Redesigning a three-helix minibinder against a lysozyme inhibitor LprI-like domain

The target is the lysozyme inhibitor LprI-like N-terminal domain-containing protein from Cyanophyceae. The site poses a mixed chemical problem: leucines and isoleucines offer greasy surface, but lysines and arginines stand among them, with an aspartate close by. A binder has to cover the grease without leaving charges unanswered. The starting binder is a bundle of three helices, all of which touch the target. Every structure and every outcome here is computed; nothing has been tested at the bench.

Target sequence: MKLRSTLQKAALISLPILGIVALPNLARGSSDKIAQISNCNNAQTTYEMRVCADRSYKAADKKLNQVYRQLKPKLGKSQQKKLVNAQLAWIQFRDKTCKFRSSFAAGGTLEPVLELGCLADVTEKRVKDLEGALEIVNNP
Starting binder sequence: SEERKELKEALKEFEKQLEEVRNAGGLSDEEAKEQMIKIIDQILEVLLEFMENEPGTDWVAEFYMNFYLLKEEDDAEKMYKGLEKEIKELIKKL

Modelled complex:
Amino acid sequence: MKLRSTLQKAALISLPILGIVALPNLARGSSDKIAQISNCNNAQTTYEMRVCADRSYKAADKKLNQVYRQLKPKLGKSQQKKLVNAQLAWIQFRDKTCKFRSSFAAGGTLEPVLELGCLADVTEKRVKDLEGALEIVNNP
Amino acid sequence: SEERKELKEALKEFEKQLEEVRNAGGLSDEEAKEQMIKIIDQILEVLLEFMENEPGTDWVAEFYMNFYLLKEEDDAEKMYKGLEKEIKELIKKL
């Protein structure tokens, strides 16, 4: 039974979350730090590529969740259960397929770039799938 | 079942972690959200393993999606309240 192993991980994490790995070099006083990579068309280092891929993924994920929230309440109860189960399966597919796709760069600084790019791409395609379903429901 | 008891115990530990985030002094809203997202991700992992190993738990998928969607909440106070509510509701149903 794998649940016991996961519970052991949870118990280890229950140690104080807040103070253990606070890096002393975190520059919390600079309000301009968050805009340091402002042009993703010119990302040249793997660090810049990773930051930009992360932005793309987060934007795609936010859009998907917005479409999901619009779609679900317009469905009957049976359809809602089907959507929930499809979405859960899709999340697992997204994570596993992108671990596979990034594995071609395993051990290098490019690996997280490939994973995040994959997550963005797969998620953008899922947005179109759910937008299609929402269009159908809105135009019976 | 033993799996339900184990999940309930894990959720109570996550509830304690959530309370610690709430009670911590000096966290910005963004720092608090980051800590709560870590808690959410751990909950999601535990729920996947629970559903994989315990039959008749399709109803847990609804809770999985509720936790997953909380990660996008922009307001730290709303995230805290939503997370607290979802944890308590799941414990109650177990």
């Amino acid at each position: 039974m794998k649940l016991r192993s996961t519970l052991q991980k949870a118990a280890l994490i229950s140690l104080p979350i807040l103070g253990i790995v606070a890096l002393p070099n975190l520059a919390r006083g600079s309000s301009d730090k968050i805009a340091q990579i402002s042009n993703c068309n010119n990302a040249q280092t793997t660090y810049e590529m990773r930051v930009c891929a992360d932005r793309s993924y987060k934007a795609a994920d936010k859009k998907l969740n917005q479409v999901y929230r619009q779609l679900k309440p317009k469905l009957g109860k049976s359809q809602q259960k089907k959507l929930v189960n499809a979405q859960l399966a899709w999340i697992q597919f997204r994570d596993k397929t992108c671990k596979f796709r990034s594995s071609f760069a395993a051990g290098g600084t490019l690996e997280p770039v490939l994973e995040l790019g994959c997550l963005a791409d797969v998620t953008e395609k899922r947005v179109k799938d759910l937008e299609g379903a929402l269009e159908i429901v809105n135009n019976p | 079942s033993e799996e339900r008891k184990e999940l309930k115990e894990a959720l109570k530990e996550f509830e304690k972690q959530l309370e610690e985030v709430r009670n911590a002094g000096g966290l910005s809203d963004e720092e608090a959200k980051e800590q709560m997202i870590k808690i959410i991700d751990q909950i999601l992992e535990v729920l996947l393993e629970f559903m994989e190993n315990e039959p008749g738990t399709d109803w847990v998928a609804e809770f999985y999606m509720n936790f997953y969607l909380l990660k996008e909440e922009d307001d730290a106070e709303k995230m805290y309240k939503g997370l607290e509510k979802e944890i308590k509701e799941l414990i109650k149903k177990l």

The first round tries Q42T/E62F on the starting design, which serves as the baseline. Q42, on helix 2, touches the target's I13. E62, on helix 3, forms a salt bridge with the target's K72. The predicted effect of Q42T/E62F on binding is unfavorable, so the baseline stays. T42 still touches I13, while F62 lies across K72, Q80, K81 and V84. The binder's E72 also loses its salt bridge with the target's R69 and sits near D61, another acid. Lost charge pairing may outweigh the added ring contact, though the two mutations are not separated.

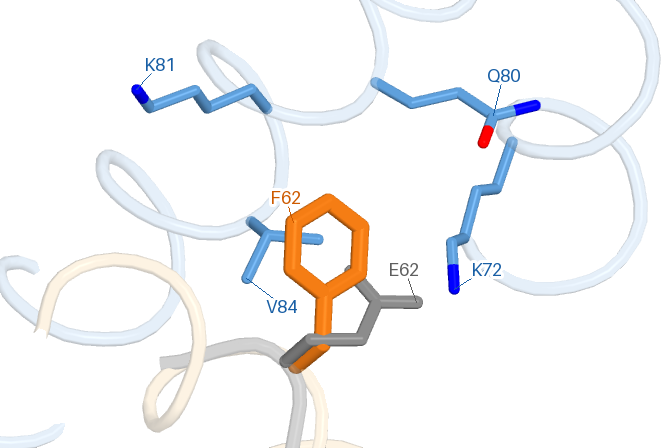
E62F on the binder, with the old side chain in gray, the new one in orange and the target's K72, Q80, K81 and V84 in blue. Only one of the repeated predictions is pictured each time, with dashes for its possible hydrogen bonds; the text goes by what most predictions agree on, which may be fewer bonds.

The next round tests F14V/F50P/Y68T. F14 on helix 1 rests against the target's A10, and F50 on helix 2 against its L3. Y68 on helix 3 hydrogen-bonds to D61 and R94 and covers I91. In the model, F14V/F50P/Y68T makes the binder bind the target much worse, and the baseline is kept. The prediction settles on no reliable docked arrangement, so there are no new contacts to read. Proline tends to break a helix, which may contribute, but any of the three could matter.

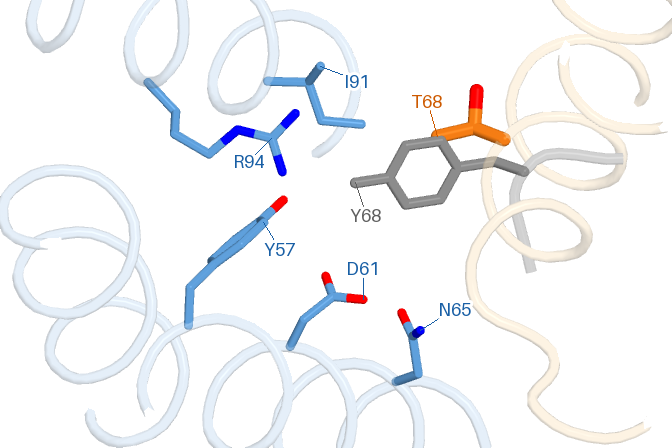
Y68T on the binder, near the target's Y57, D61, N65, I91 and R94.

D58L/E62D follows, both on helix 3. D58 only grazes the target's N85, and E62 holds the salt bridge with K72. Predicted binding to the target after D58L/E62D: reduced, tentatively, and by a large margin. The baseline does not change. Again the docked position is too uncertain to interpret. Aspartate keeps the negative charge but is shorter than glutamate, so reach toward K72 may suffer; the contacts cannot confirm this or clear D58L.

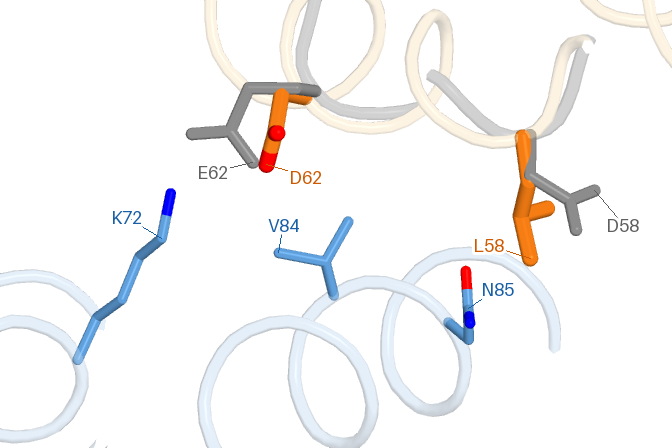
D58L and E62D on the binder, near the target's K72, V84 and N85.

E49K/N53D changes the end of helix 2 that faces the start of the target. E49 touches K2 and T6 and hydrogen-bonds to T6; N53 touches M1. The predicted effect of E49K/N53D on binding is null, and the mutations are not carried forward. The K49 side chain hydrogen-bonds to the backbone of M1 and lies against L3 and T6, while D53 makes only slight contact with M1, K2 and L3. The binder's E6 gains a salt bridge with R4, but F14 and Q17 lose their contacts with A10 and S14. These gains and losses may roughly cancel.

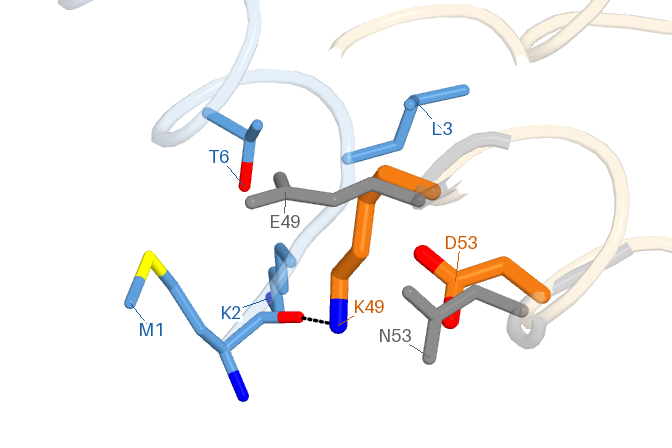
E49K and N53D on the binder, near the target's M1, K2, L3 and T6.

A24R/L48A/Y68F comes next. A24, in a loop, brushes the target's L18; L48 on helix 2 covers L88 and Q92; Y68 has its hydrogen bonds to D61 and R94 and its contact with I91. By prediction, A24R/L48A/Y68F makes the binder bind the target far worse, so the baseline stands. No dependable arrangement emerges. L48A removes greasy bulk and Y68F removes a polar hydroxyl; either loss could hurt, and the round cannot tell them apart.

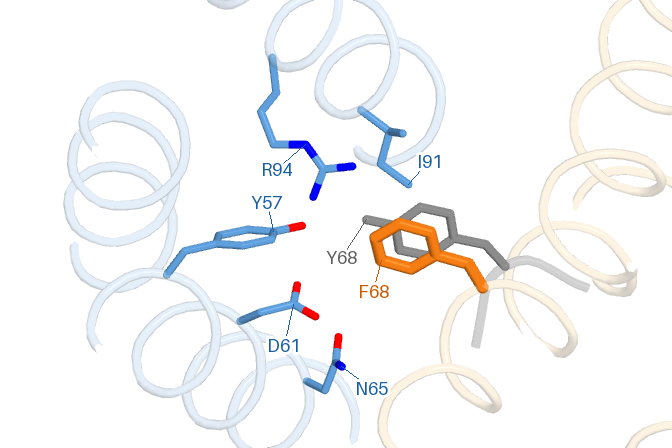
Y68F on the binder, near the target's Y57, D61, N65, I91 and R94.

Y68F appears again in Q35M/E45P/Y68F, with two helix 2 mutations. Q35 touches the target's I17, and E45 touches T6. Predicted binding to the target after Q35M/E45P/Y68F: reduced, tentatively, but strongly. The baseline is unchanged. This time the contacts can be read. M35 reaches I17, I20 and V21, P45 hardly meets T6, and F68 keeps I91 and touches R94 but has no hydrogen bond to D61 or R94. The missing hydroxyl is a plausible cost, although a proline within a helix is another.

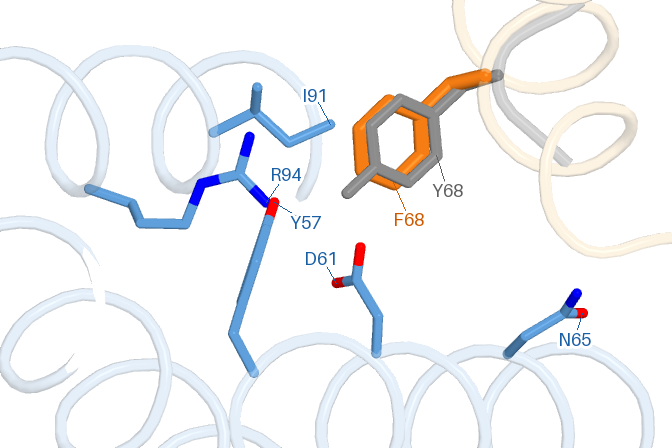
Y68F on the binder, here alongside Q35M and E45P, near the target's Y57, D61, N65, I91 and R94.

F14I/V46A/L69D touches all three helices. F14 meets the target's A10, V46 meets T6, and the binder's L69 covers N65, Y68 and R69, with its own backbone hydrogen-bonded to R69. The predicted effect of F14I/V46A/L69D on binding is strongly unfavorable, and the baseline remains. The model gives no trustworthy placement. Swapping a greasy leucine for a charged aspartate may cost contact with the target's Y68, but the other two mutations are not excluded.

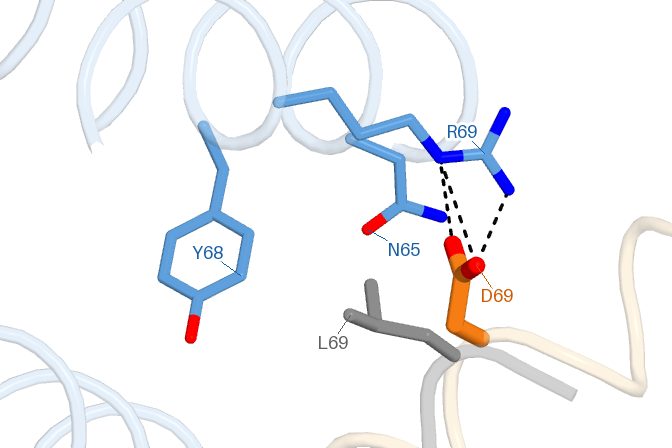
L69D on the binder, near the target's N65, Y68 and R69.

The next round is E3L/L47A/E72T. E3, early in helix 1, touches the target's M1. L47 on helix 2 has no steady contact with the target. E72, late in helix 3, pairs with R69. In the model, E3L/L47A/E72T makes the binder bind the target better, and all three mutations enter the baseline. The binder's L3 now lies against the target's own L3, and T72 touches D61 and K62 and hydrogen-bonds to N65. Y68 also gains contact with D61, while L48 loses L88. A likely reason is that leucine suits a greasy neighbor and threonine brings no negative charge near D61; the shares are unknown.

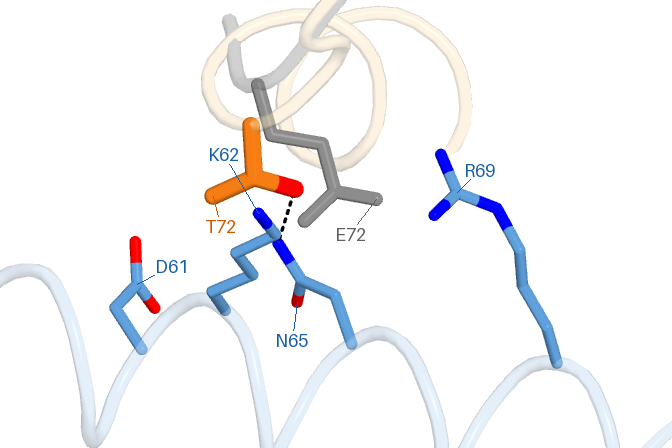
E72T on the binder, near the target's D61, K62, N65 and R69.

From this new baseline, E45D/A61I/Y68R is tried. E45 brushes the target's T6, and A61 on helix 3 lightly meets V84, N85 and L88. Y68 hydrogen-bonds to D61 and R94 and covers D61, N65 and I91. Predicted binding to the target after E45D/A61I/Y68R: reduced, tentatively, and greatly. The mutations are dropped. R68 gains a salt bridge with D61 and a hydrogen bond to N65, but it sits near R94 and loses I91. I61 gains V84 and L88, while M51 and Y64 lose L88. Like charges at R68 and R94 probably work against binding, though E45D and A61I came along too.

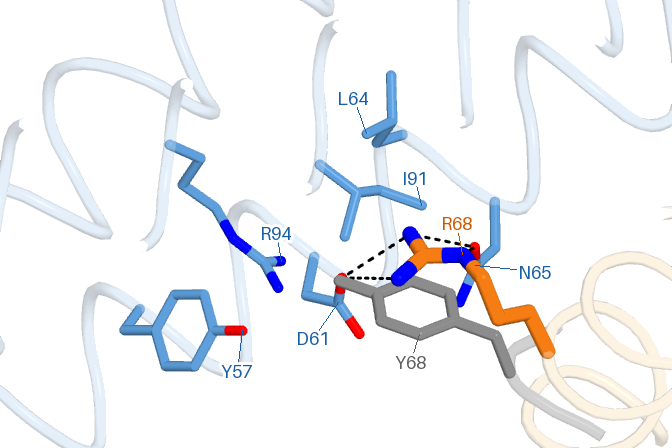
Y68R on the binder, near the target's Y57, D61, L64, N65, I91 and R94.

K16L/L27I/E49A takes two positions with no steady contact, K16 on helix 1 and L27 in a loop, along with E49, which now only skims the target's T6. The predicted effect of K16L/L27I/E49A on binding is null, and the baseline is kept. L16 and I27 still do not reach the target, and A49 sits against T6. With so little contact at stake, a small effect is unsurprising.

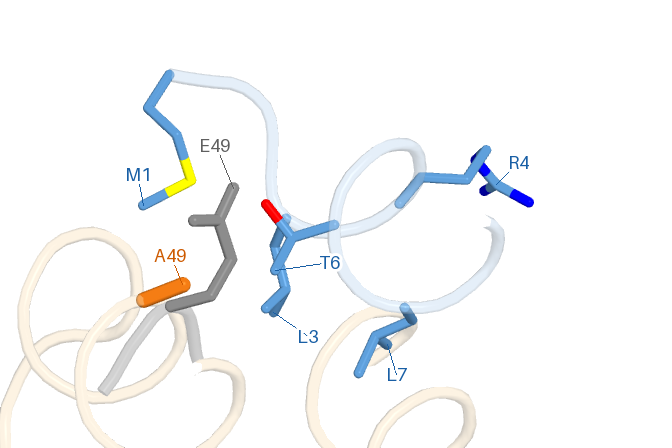
E49A on the binder, near the target's M1, L3, R4, T6 and L7.

Next is E13D/N53D/L69Y. E13 on helix 1 grazes the target's S14, N53 has no steady contact, and the binder's L69 covers N65, Y68 and R69. By prediction, E13D/N53D/L69Y makes the binder bind the target far worse, so nothing is carried forward. D13 touches nothing, yet the D53 side chain hydrogen-bonds to the backbone of K2 and L3. Y69 touches N65 and Y68 and hydrogen-bonds to Q87. E6 loses L3. The larger tyrosine may fit poorly where leucine sat, but the gained contacts do not explain so large a drop.

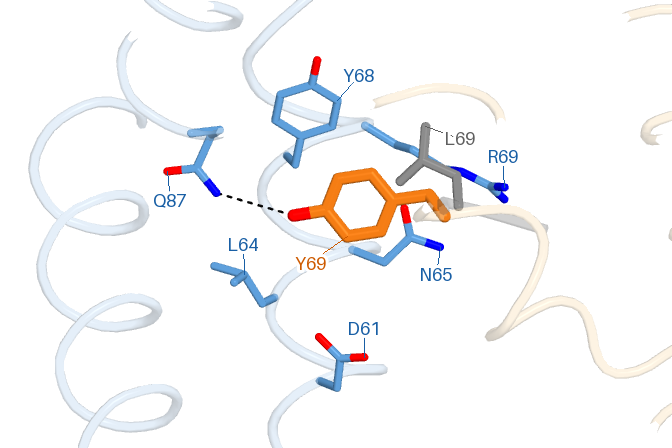
L69Y on the binder, near the target's D61, L64, N65, Y68, R69 and Q87.

L27V/E34H/L69A returns to the same helix 3 position. L27 and E34 have no steady contact with the target, whereas the binder's L69 covers N65, Y68 and R69. Predicted binding to the target after L27V/E34H/L69A: reduced, tentatively. The baseline stays. V27 and H34 remain out of contact, and A69 barely meets N65 and R69. The small alanine probably leaves too little greasy surface there, the clearest hint so far about position 69, though not an isolated test.

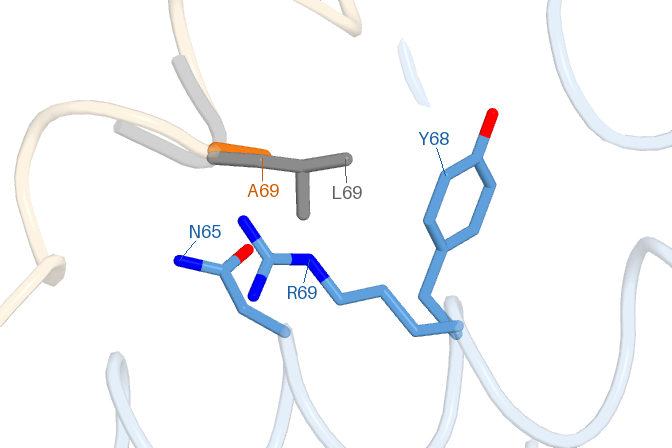
L69A on the binder, near the target's N65, Y68 and R69.

Q17W/M51P pairs helix 1 with helix 2. Q17 lightly touches the target's I13 and S14, and M51 covers L88. The predicted effect of Q17W/M51P on binding is unfavorable, and the baseline is retained. W17 does lie against I13 and I17, but P51 has no steady contact, so L88 loses a partner. The loss of methionine's greasy side chain, at a site where proline may also strain the helix, could outweigh the tryptophan's gain.

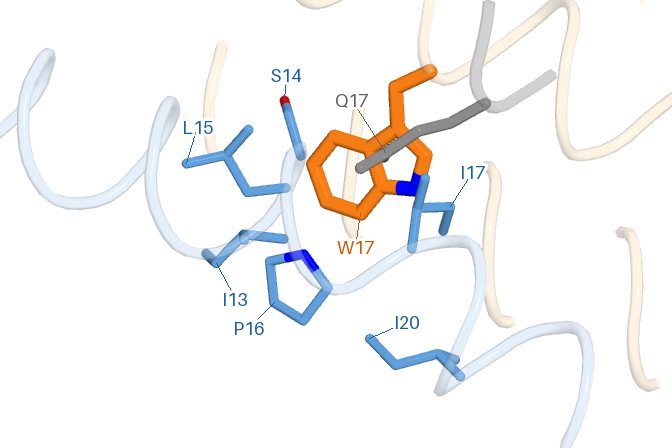
Q17W on the binder, near the target's I13, S14, L15, P16, I17 and I20.

E20P/L69K/L70M follows. E20 on helix 1 touches the target's I17, the binder's L69 covers N65, Y68 and R69, and L70 skims R69. In the model, E20P/L69K/L70M makes the binder bind the target far worse, and the baseline does not move. With no dependable docked position, the new contacts are unknown. K69 would bring a positive charge toward the target's R69, a plausible problem, but E20P could also be responsible.

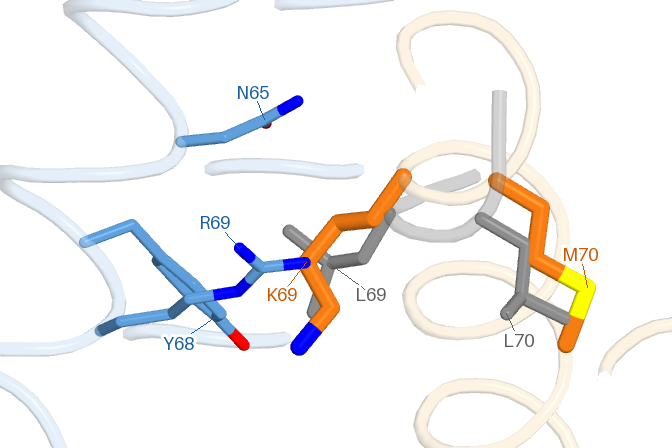
L69K and L70M on the binder, near the target's N65, Y68 and R69.

A10L/L69V is next. A10 on helix 1 has no steady contact, and the binder's L69 has the contacts described above. Predicted binding to the target after A10L/L69V: improved, tentatively. Both mutations join the baseline. The binder shifts on the target: L10 lies against L3 and R4, L7 gains L3, and the E6 side chain hydrogen-bonds to the backbone of K2 and R4. V69 keeps N65 and Y68 but not the contacts with R69. Added greasy surface on helix 1 probably helps, and valine seems to retain enough bulk at 69; their separate effects are unknown.

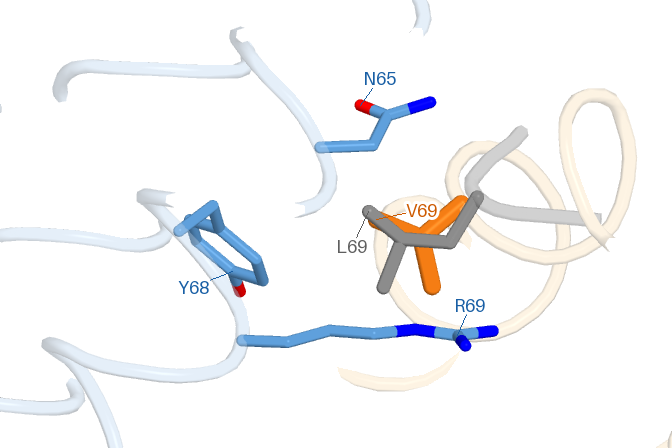
L69V on the binder, near the target's N65, Y68 and R69.

L27M/Q42E starts from this updated baseline. L27 still makes no steady contact, while Q42 touches the target's L7 and I13. The predicted effect of L27M/Q42E on binding is null, and neither mutation is kept. M27 stays out of contact, and E42 moves to S14. V69 gains R69, but Q35 loses I20. A charged side chain has little to gain from L7 and I13, which may explain the shift, while the overall balance barely changes.

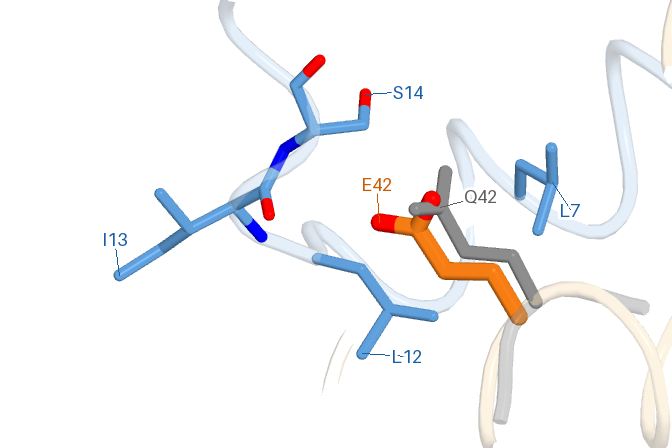
Q42E on the binder, near the target's L7, L12, I13 and S14.

The overall best is therefore the baseline carrying E3L/L47A/E72T and A10L/L69V, predicted to bind far better than the starting design.

Final binder sequence: SELRKELKELLKEFEKQLEEVRNAGGLSDEEAKEQMIKIIDQILEVALEFMENEPGTDWVAEFYMNFYVLKTEDDAEKMYKGLEKEIKELIKKL

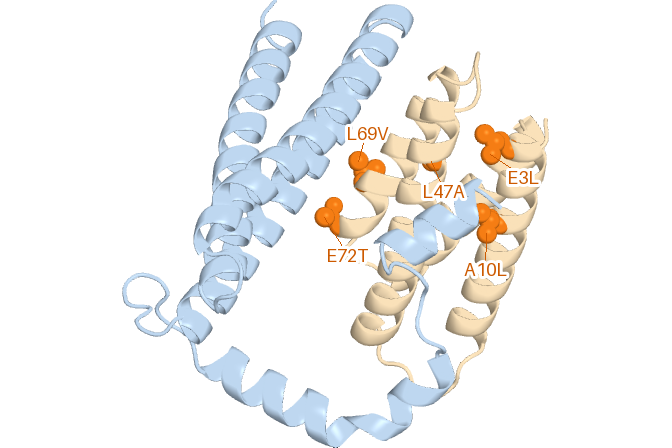
The final complex, with the target in pale blue, the binder in pale orange and the side chains that differ from the start as orange spheres.

What the predictions favor is a binder that matches grease with grease and answers each charge. On helix 1, leucines at 3, 7 and 10 suit the target's L3, while E6 and E13 work near its start, with E13 pairing with R4. On helix 2, V46 covers L3 and L7, and M51 covers L88. Positions 42 and 49 look more forgiving: Q42E, E49K and E49A each appear in a round with little predicted change.

Helix 3 looks more demanding. Y68 combines an aromatic ring with hydrogen bonds to D61 and R94; threonine, phenylalanine and arginine there all appear in much worse rounds, always with other mutations. Position 69 favors a medium greasy side chain, leucine or valine. Alanine, aspartate, lysine and tyrosine all come with losses, alanine's being the least confounded. E62 is best left to pair with K72, and T72 suits D61, K62 and N65. Nearby, E73 and D74 pair with R69 and K62.

The predictions advise against proline within the helices, since every round containing one loses, and against a positive charge facing R94 or R69. Because mutations came in groups, these remain leanings rather than proven rules.